The target was large ribosomal subunit protein uL24 from Chlamydiia.

Target sequence: MKKIKAEKAVYATKKIRKGDKVVAIAGNNKGQQGTVLKVIGDKVIVQGLNLRKRHVKRSQQNTAGGIIEMEKPIHVSNLSPSVNEGEPVKLKVKANDKGEKQLVYKDGDQDKVYRSLKKHNN

Starting minibinder sequence: GDEEDFFDFLETFRYLIQMFEDMEDVDPEDKEEFVENFEDTVDIMMIELFFYIAGADGGGSGESDAELYLFLQALKKELIDLFKYILDFVLKLQ

Structure prediction before any mutation:
């Protein structure tokens, strides 16, 4: 009847999150890399990618003026986790020697750590 | 503005509505994360709305765009405050 169990499982397996390095693999931003600023559902804000600019004159309320520059969302299907200079990688979950789960990728014959799966909440 | 910007807004709006429906399923221990996700959703929605409205071809006035930006930031705050209030109420009923 309700989809309560399925929704929790989806959040637990999400591989792109705030702070990850990603590269665009399709669309107008293909080949560009950036750091994830925000994720909502299937939409991702990536620093420096898909920028939209608007000229704004100075006013009494906005003395800074100039250009408003905002990242427009990119659909998650157009993004991949990346390493080095924007090389897309496939991530797998693997436990380290201490039993801690980590996202890893293959670099030749070796597995390298992309990041921990540990949450960073206060 | 642009037809594409409007559809982007609608897609984000649908996701925001889904988050209101999902409130009854939130574990209290996940409350803060759920609120953070809502805040990010509203932030994105306001960005999409800003460019839709500002892109409506009459938009070249820096003063009107600045006023729109500030208005949307204020509206974002009010919407987030309302969401938190309703979420607290929903969680108390469980």
């Amino acid at each position: 009847m309700k989809k309560i169990k399925a929704e929790k499982a989806v959040y637990a397996t999400k591989k792109i999150r705030k702070g990850d390095k990603v590269v665009a693999i399709a669309g107008n931003n293909k080949g560009q890399q950036g750091t994830v600023l925000k994720v909502i559902g299937d939409k991702v804000i990536v620093q420096g990618l898909n920028l939209r600019k608007r000229h704004v004159k100075r006013s009494q309320q906005n003395t800074a003026g100039g250009i408003i520059e905002m990242e427009k969302p990119i659909h998650v299907s157009n993004l991949s986790p990346s390493v080095n200079e924007g090389e897309p990688v496939k991530l797998k979950v693997k436990a380290n020697d201490k039993g801690e789960k980590q996202l890893v990728y293959k670099d030749g014959d070796q597995d390298k750590v992309y990041r921990s799966l540990k949450k960073h909440n206060n | 503005g642009d037809e594409e910007d409007f559809f982007d807004f609608l897609e984000t709006f649908r996701y925001l509505i889904q988050m209101f429906e999902d409130m009854e399923d939130v574990d209290p221990e996940d409350k803060e994360e759920f609120v953070e996700n809502f805040e990010d959703t509203v932030d994105i929605m306001m960005i999409e709305l800003f460019f839709y409205i500002a892109g409506a071809d009459g938009g070249g006035s820096g003063e009107s765009d600045a006023e729109l930006y500030l208005f949307l930031q204020a509206l974002k705050k009010e919407l987030i405050d309302l969401f938190k209030y309703i979420l607290d109420f929903v969680l108390k009923l469980q």

All structures and binding effects here were computed rather than measured, and may be mistaken.

## Candidate 1

With Glu11Ile, Asp40Pro and Gly60Asp, the binder was predicted to bind worse, so the starting design remained the parent sequence. Binder Glu11 had formed a salt bridge with target Lys43, and binder Asp40 had rested against target Lys38. The candidate could not be placed reliably, possibly because proline disturbed its second helix.

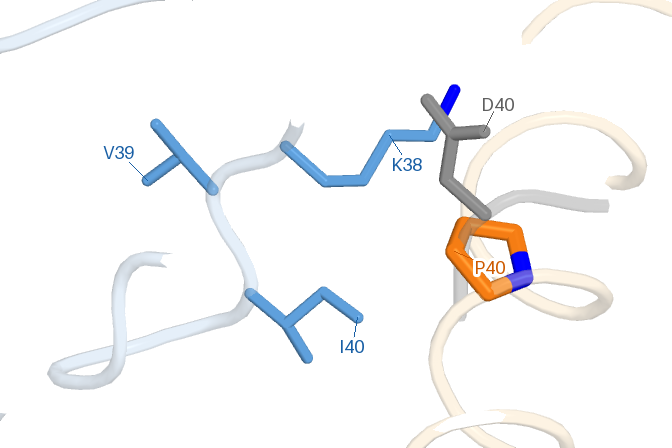
Asp40Pro beside target Lys38, Val39 and Ile40, with the old side chain gray, the new one orange and target residues blue. Each close-up shows one of several predicted models, with close polar atoms joined by dashes; a bond that most other predictions lack is treated as absent in the text.

## Candidate 2

Met19Phe, Asn37Gln and Ala66Leu improved the modelled interface and were carried forward. Binder Leu66 packed against target Val56, which alanine had only grazed, suggesting a better hydrophobic fit; the other two positions made little or no contact. The binder also shifted, gaining a salt bridge from its Asp40 to target Lys18 while losing, among other contacts, one from its Asp5 to target Arg52.

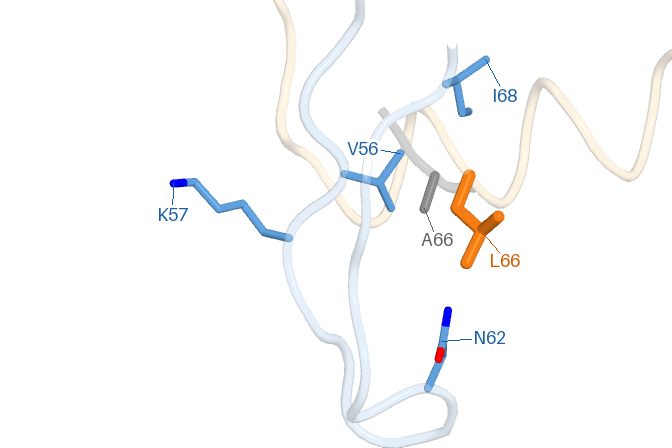
Ala66Leu near target Val56, Lys57, Asn62 and Ile68.

## Candidate 3

Glu11Asp, Asp40Ile and Gly62Ile were predicted to be very harmful together and were discarded. No dependable pose emerged. Isoleucine could not preserve binder Asp40's salt bridge to target Lys18, and the shorter acid at binder position 11 may have reached target Lys43 less easily.

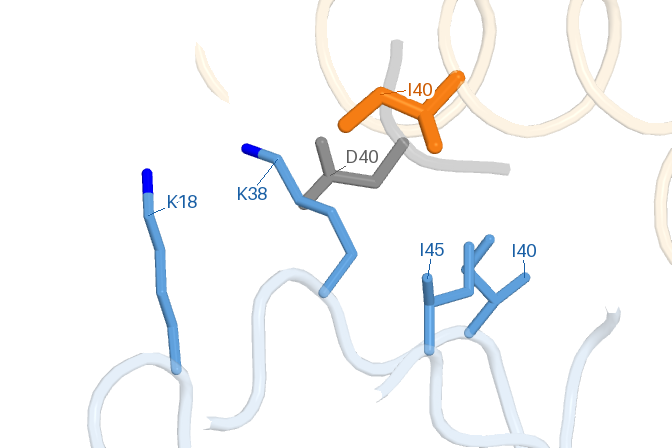
Asp40Ile with target Lys18, Lys38, Ile40 and Ile45.

## Candidate 4

After Phe34Ile, Asp40Glu and Gly55Asp, the modelled interaction became much weaker, and the parent sequence stood. Glutamate kept the charge that binder Asp40 had offered target Lys18, yet the binding position became uncertain. The extra length may have fitted poorly, or the other mutations may have strained the binder's fold.

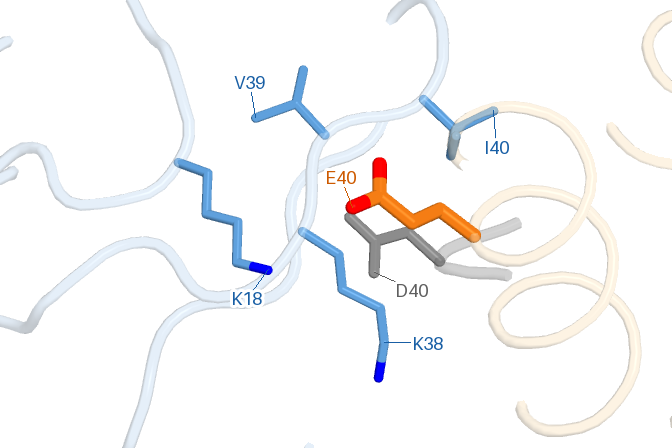
Asp40Glu alongside target Lys18, Lys38, Val39 and Ile40.

## Candidate 5

The pair Phe50Ile and Tyr69Thr was predicted to bind far worse and was dropped. Binder Phe50 had lain against target Arg54 and Met70, and binder Tyr69 against target Ile68 and Met70. No convincing complex formed, perhaps because small, branched side chains could not cover this largely nonpolar surface as the rings had.

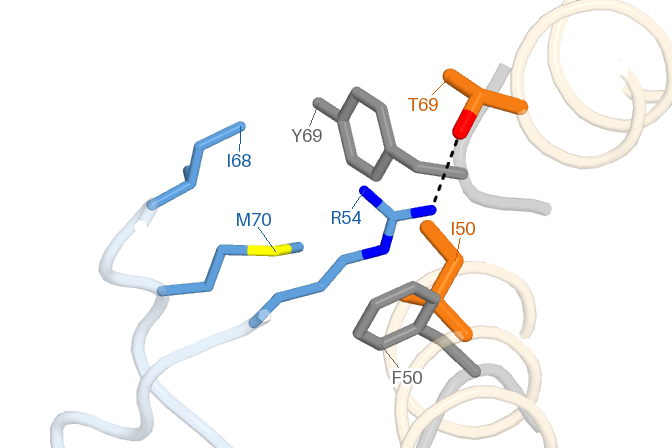
Phe50Ile and Tyr69Thr with target Arg54, Ile68 and Met70.

## Candidate 6

With Ile47Val, Phe50Leu and Leu66Pro, the modelled interface deteriorated sharply, and none was kept. The candidate had no reliable placement. It again lacked the ring at binder position 50, and proline probably distorted the third helix where binder Leu66 had met target Val56.

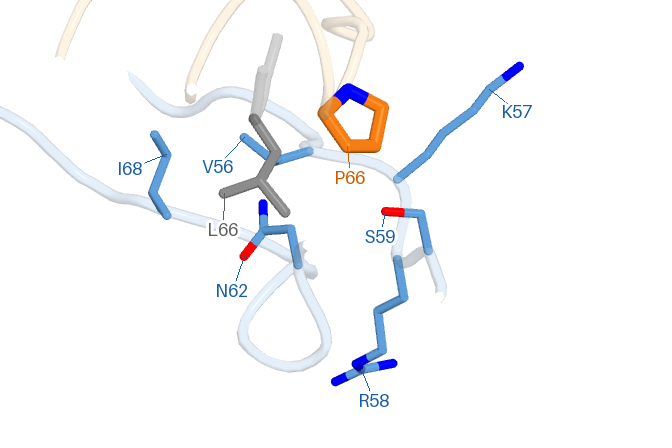
Leu66Pro near target Val56, Lys57, Asn62 and Ile68.

## Candidate 7

Asp5Glu and Glu36Asp were predicted to be helpful and entered the parent sequence. Binder Glu5 kept the salt bridge to target Lys72, whereas shortening binder residue 36 removed one to target Lys18. The pose moved, but these contacts did not explain the gain.

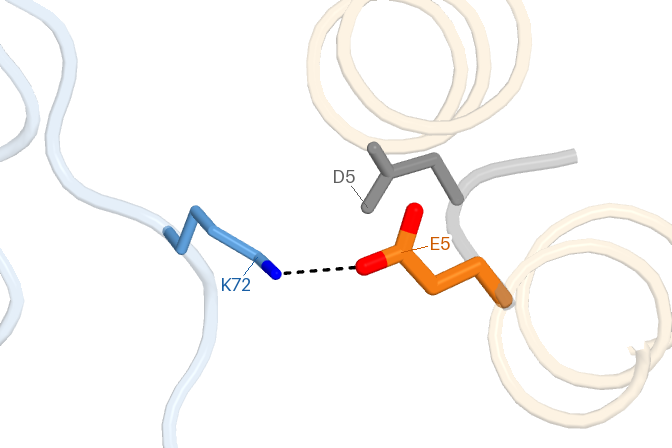
Asp5Glu beside target Lys72.

## Candidate 8

Glu48Met and Leu66Arg made the modelled interaction far weaker and were rejected. Binder Met48 lost glutamate's salt bridge to target Lys43, and as the pose shifted, binder Glu11 and Thr12 also lost their bonds to that lysine, although binder Asp8 traded a hydrogen bond for a salt bridge. Binder Arg66 still met target Val56 but lacked the packing that leucine had by then made against target Ile68. Either site could have contributed.

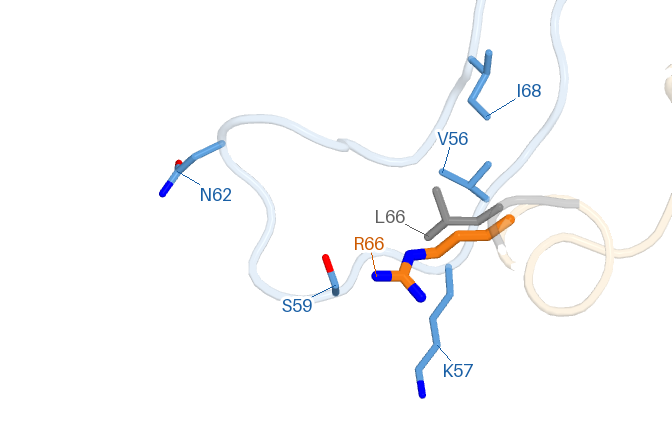
Leu66Arg among target Val56, Lys57, Ser59, Asn62 and Ile68.

## Candidate 9

The candidate carrying Glu11Asp, Asp22Val and Phe51Arg was predicted to bind much worse and was set aside. Binder Phe51 had nestled among target Arg52, Met70 and Lys72. Arginine there would bring a positive charge near two others, a plausible reason why no trustworthy pose was found.

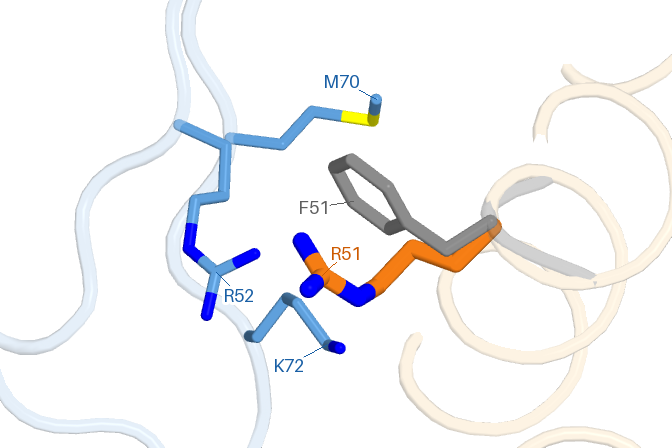
Phe51Arg, laid onto the parent's pose, with target Arg52, Met70 and Lys72.

## Candidate 10

Under Glu63Gln and Leu66Arg, the modelled interface deteriorated greatly, leaving the parent sequence in place. Binder residue 63 lost a glancing contact with target Lys57, and binder Arg66 again met target Val56 without packing against Ile68. This repeat suggested that arginine suited the hydrophobic site poorly, though removing an acid near a lysine may also have mattered.

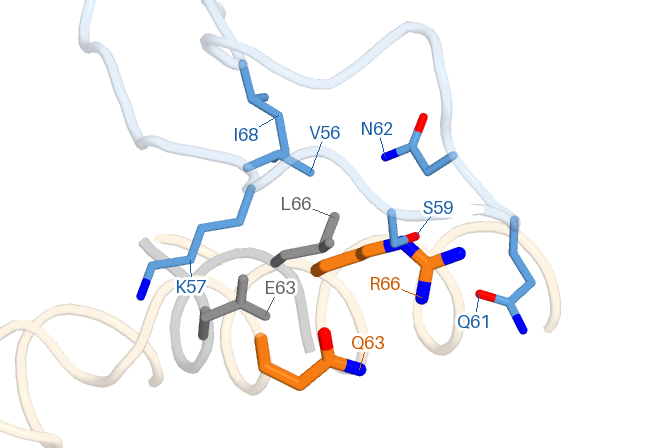
Leu66Arg and Glu63Gln near target Val56, Lys57, Ser59 and Ile68.

## Candidate 11

Together, Asp40Leu, Asp43Leu and Leu66Val were predicted to be strongly harmful and were not adopted. Both binder aspartates had formed salt bridges with target Lys38, and Asp40 another with target Lys18. Leucines could supply neither, while valine at binder position 66 may have been too short to span target Val56 and Ile68. The complex could not be modelled with confidence.

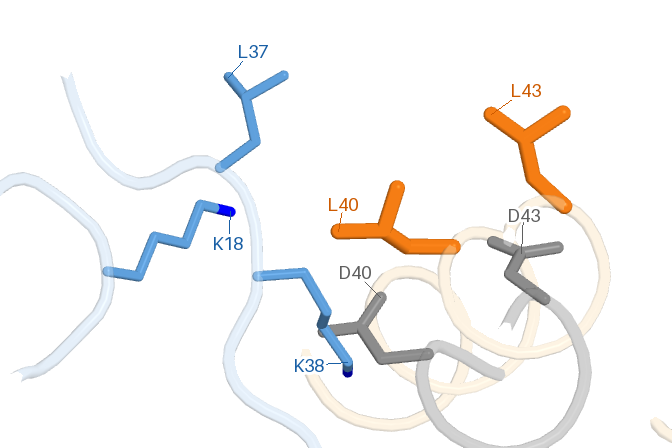
Asp40Leu and Asp43Leu beside target Lys18, Leu37 and Lys38.

## Candidate 12

Glu11Ser, Asp25Asn and Thr41Ala strengthened the modelled interaction, giving a new parent sequence. Binder Ser11 replaced the salt bridge to target Lys43 with a hydrogen bond, so a charge appeared unnecessary there. Binder Ala41 still packed against target Ile40, and binder Asn25 had no persistent contact. A shift in pose added a hydrogen bond from binder Glu63 to target Ser59, but no single mutation could be credited.

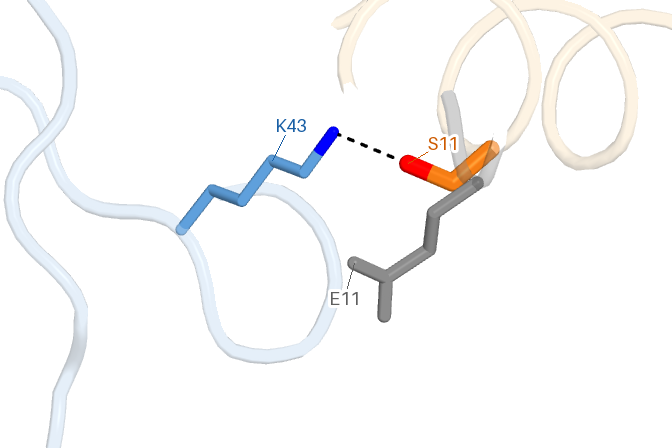
Glu11Ser next to target Lys43.

## Candidate 13

With Ile47Met, Glu48Asp and Ala56Glu, predicted binding was far worse, and the mutations were abandoned. Binder Ile47 had packed against target Lys72, binder Glu48 had paired with target Lys43, and binder Ala56 had made a backbone hydrogen bond to target Arg54. No clear pose remained; one possibility was that aspartate fell short of target Lys43.

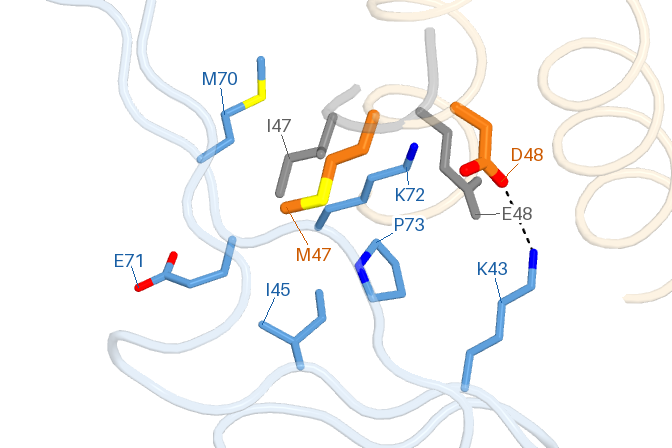
Ile47Met and Glu48Asp with target Lys43, Ile45, Met70 and Lys72.

## Candidate 14

The combination of Asp8Glu, Gly60Lys and Glu67Leu was predicted to bind better and became the parent sequence. Binder Glu8 kept the backbone hydrogen bond to target Lys43 and added a salt bridge, plausibly through its longer reach. The other two new residues made no lasting target contact. Elsewhere, binder Glu24 gained a backbone hydrogen bond to target Lys3, and binder Asp30 a salt bridge to target Lys5, which may also have helped.

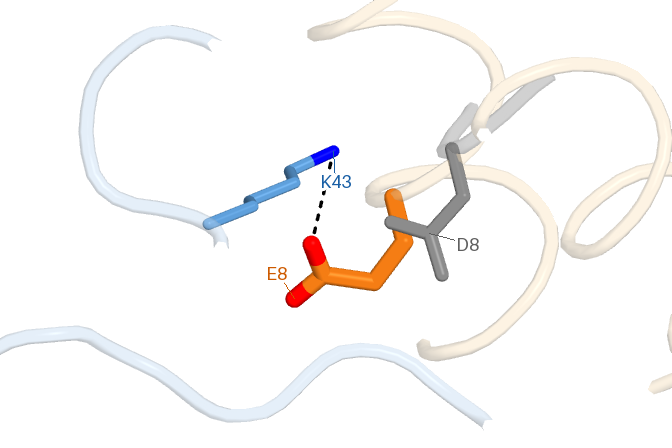
Asp8Glu beside target Lys43.

## Candidate 15

Ala54Ile, Ser61Pro and Glu63Asp left the modelled interface about as good as before, so the parent sequence was retained. Binder Ile54 and Pro61 both gained packing against target Arg54, but binder Gly55 and Ala56 lost their backbone hydrogen bonds to it. The salt bridge from binder Asp30 to target Lys5 also disappeared, and binder Asp63 only skimmed the target. Gains and losses may have cancelled.

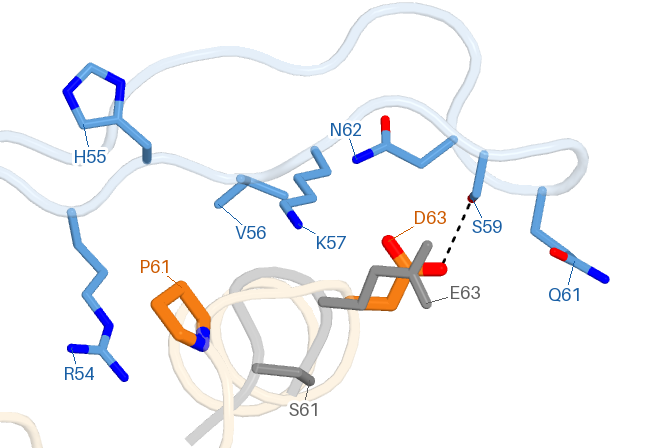
Glu63Asp and Ser61Pro near target Arg54, Val56, Lys57 and Ser59.

## Candidate 16

Ala54Ile, Ser61Pro and Asp88Ser were predicted to be harmless, but offered no advantage and were not kept. Binder Ile54 again leaned on target Arg54, which gained backbone hydrogen bonds with binder Gly59 and Lys60 while losing the one with binder Gly55. Binder Pro61 made only light contact, and Ser88 nothing steady. The loop seemed able to hold this arginine in several comparable ways.

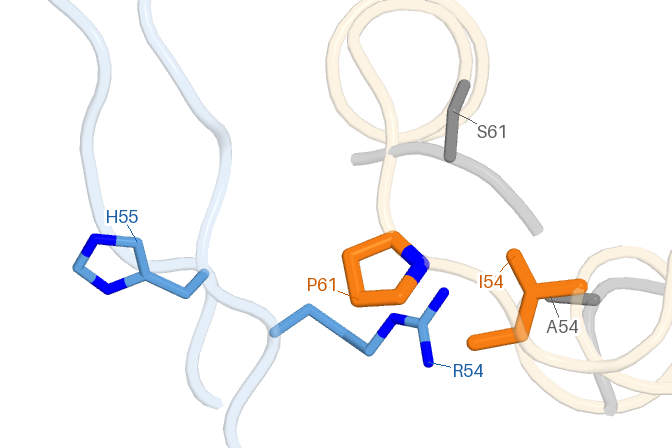
Ser61Pro and Ala54Ile with target Arg54 and His55.

## Candidate 17

After Ala54Ile, Glu78Lys and Ile86Glu, the modelled interaction was essentially unchanged, and the parent sequence stayed. Binder Ile54 merely brushed target Arg54, and the other two positions had no steady contact before or after. Binder Gly55 and Ala56 lost their hydrogen bonds to that arginine, suggesting that those bonds contributed little.

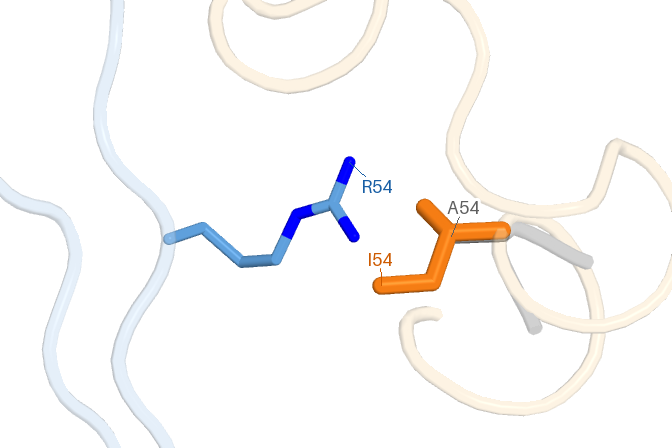
Ala54Ile beside target Arg54.

## The resulting design

Candidate 14 was the best overall and was predicted to bind far better than the starting design. It carried Asp5Glu, Asp8Glu, Glu11Ser, Met19Phe, Asp25Asn, Glu36Asp, Asn37Gln, Thr41Ala, Gly60Lys, Ala66Leu and Glu67Leu.

Final sequence: GDEEEFFEFLSTFRYLIQFFEDMENVDPEDKEEFVDQFEDAVDIMMIELFFYIAGADGGKSGESDLLLYLFLQALKKELIDLFKYILDFVLKLQ

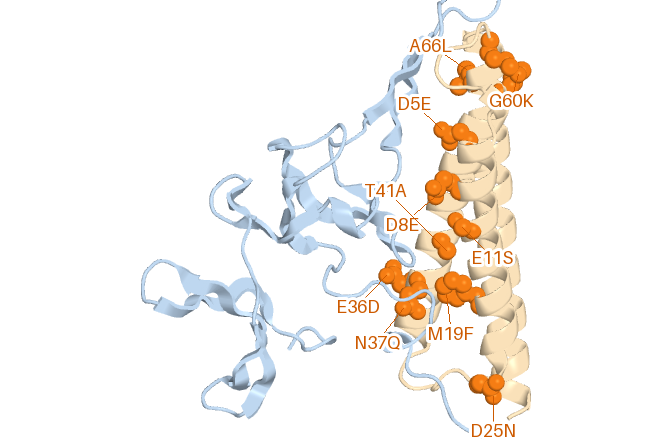
The whole final complex, with the target pale blue, the binder pale orange and side chains that differ from the start as orange spheres.

The predictions favored acidic and polar side chains facing the target's lysines. Binder Glu8, Ser11, Thr12 and Glu48 surrounded target Lys43, binder Glu5 paired with target Lys72, and binder Asp36, Asp40 and Asp43 faced the patch formed by target Lys18 and Lys38.

They also favored broad nonpolar coverage: aromatic rings at binder positions 50, 51 and 69 around target Met70, and leucine at binder position 66 across target Val56 and Ile68. In the final model, binder Tyr15, Phe19, Ala41 and Ile44 covered target Ile40, with the two rings also meeting target Tyr11.

Because mutations always came in groups, the changes to avoid were inferences. The predictions disfavored candidates that put proline in a contacting helix, placed arginine at binder position 51 or 66, or removed the rings around target Met70. They also disfavored every candidate that replaced binder Asp40 or Glu48, even with the other acid, suggesting that this target called for the matching length as well as the matching charge.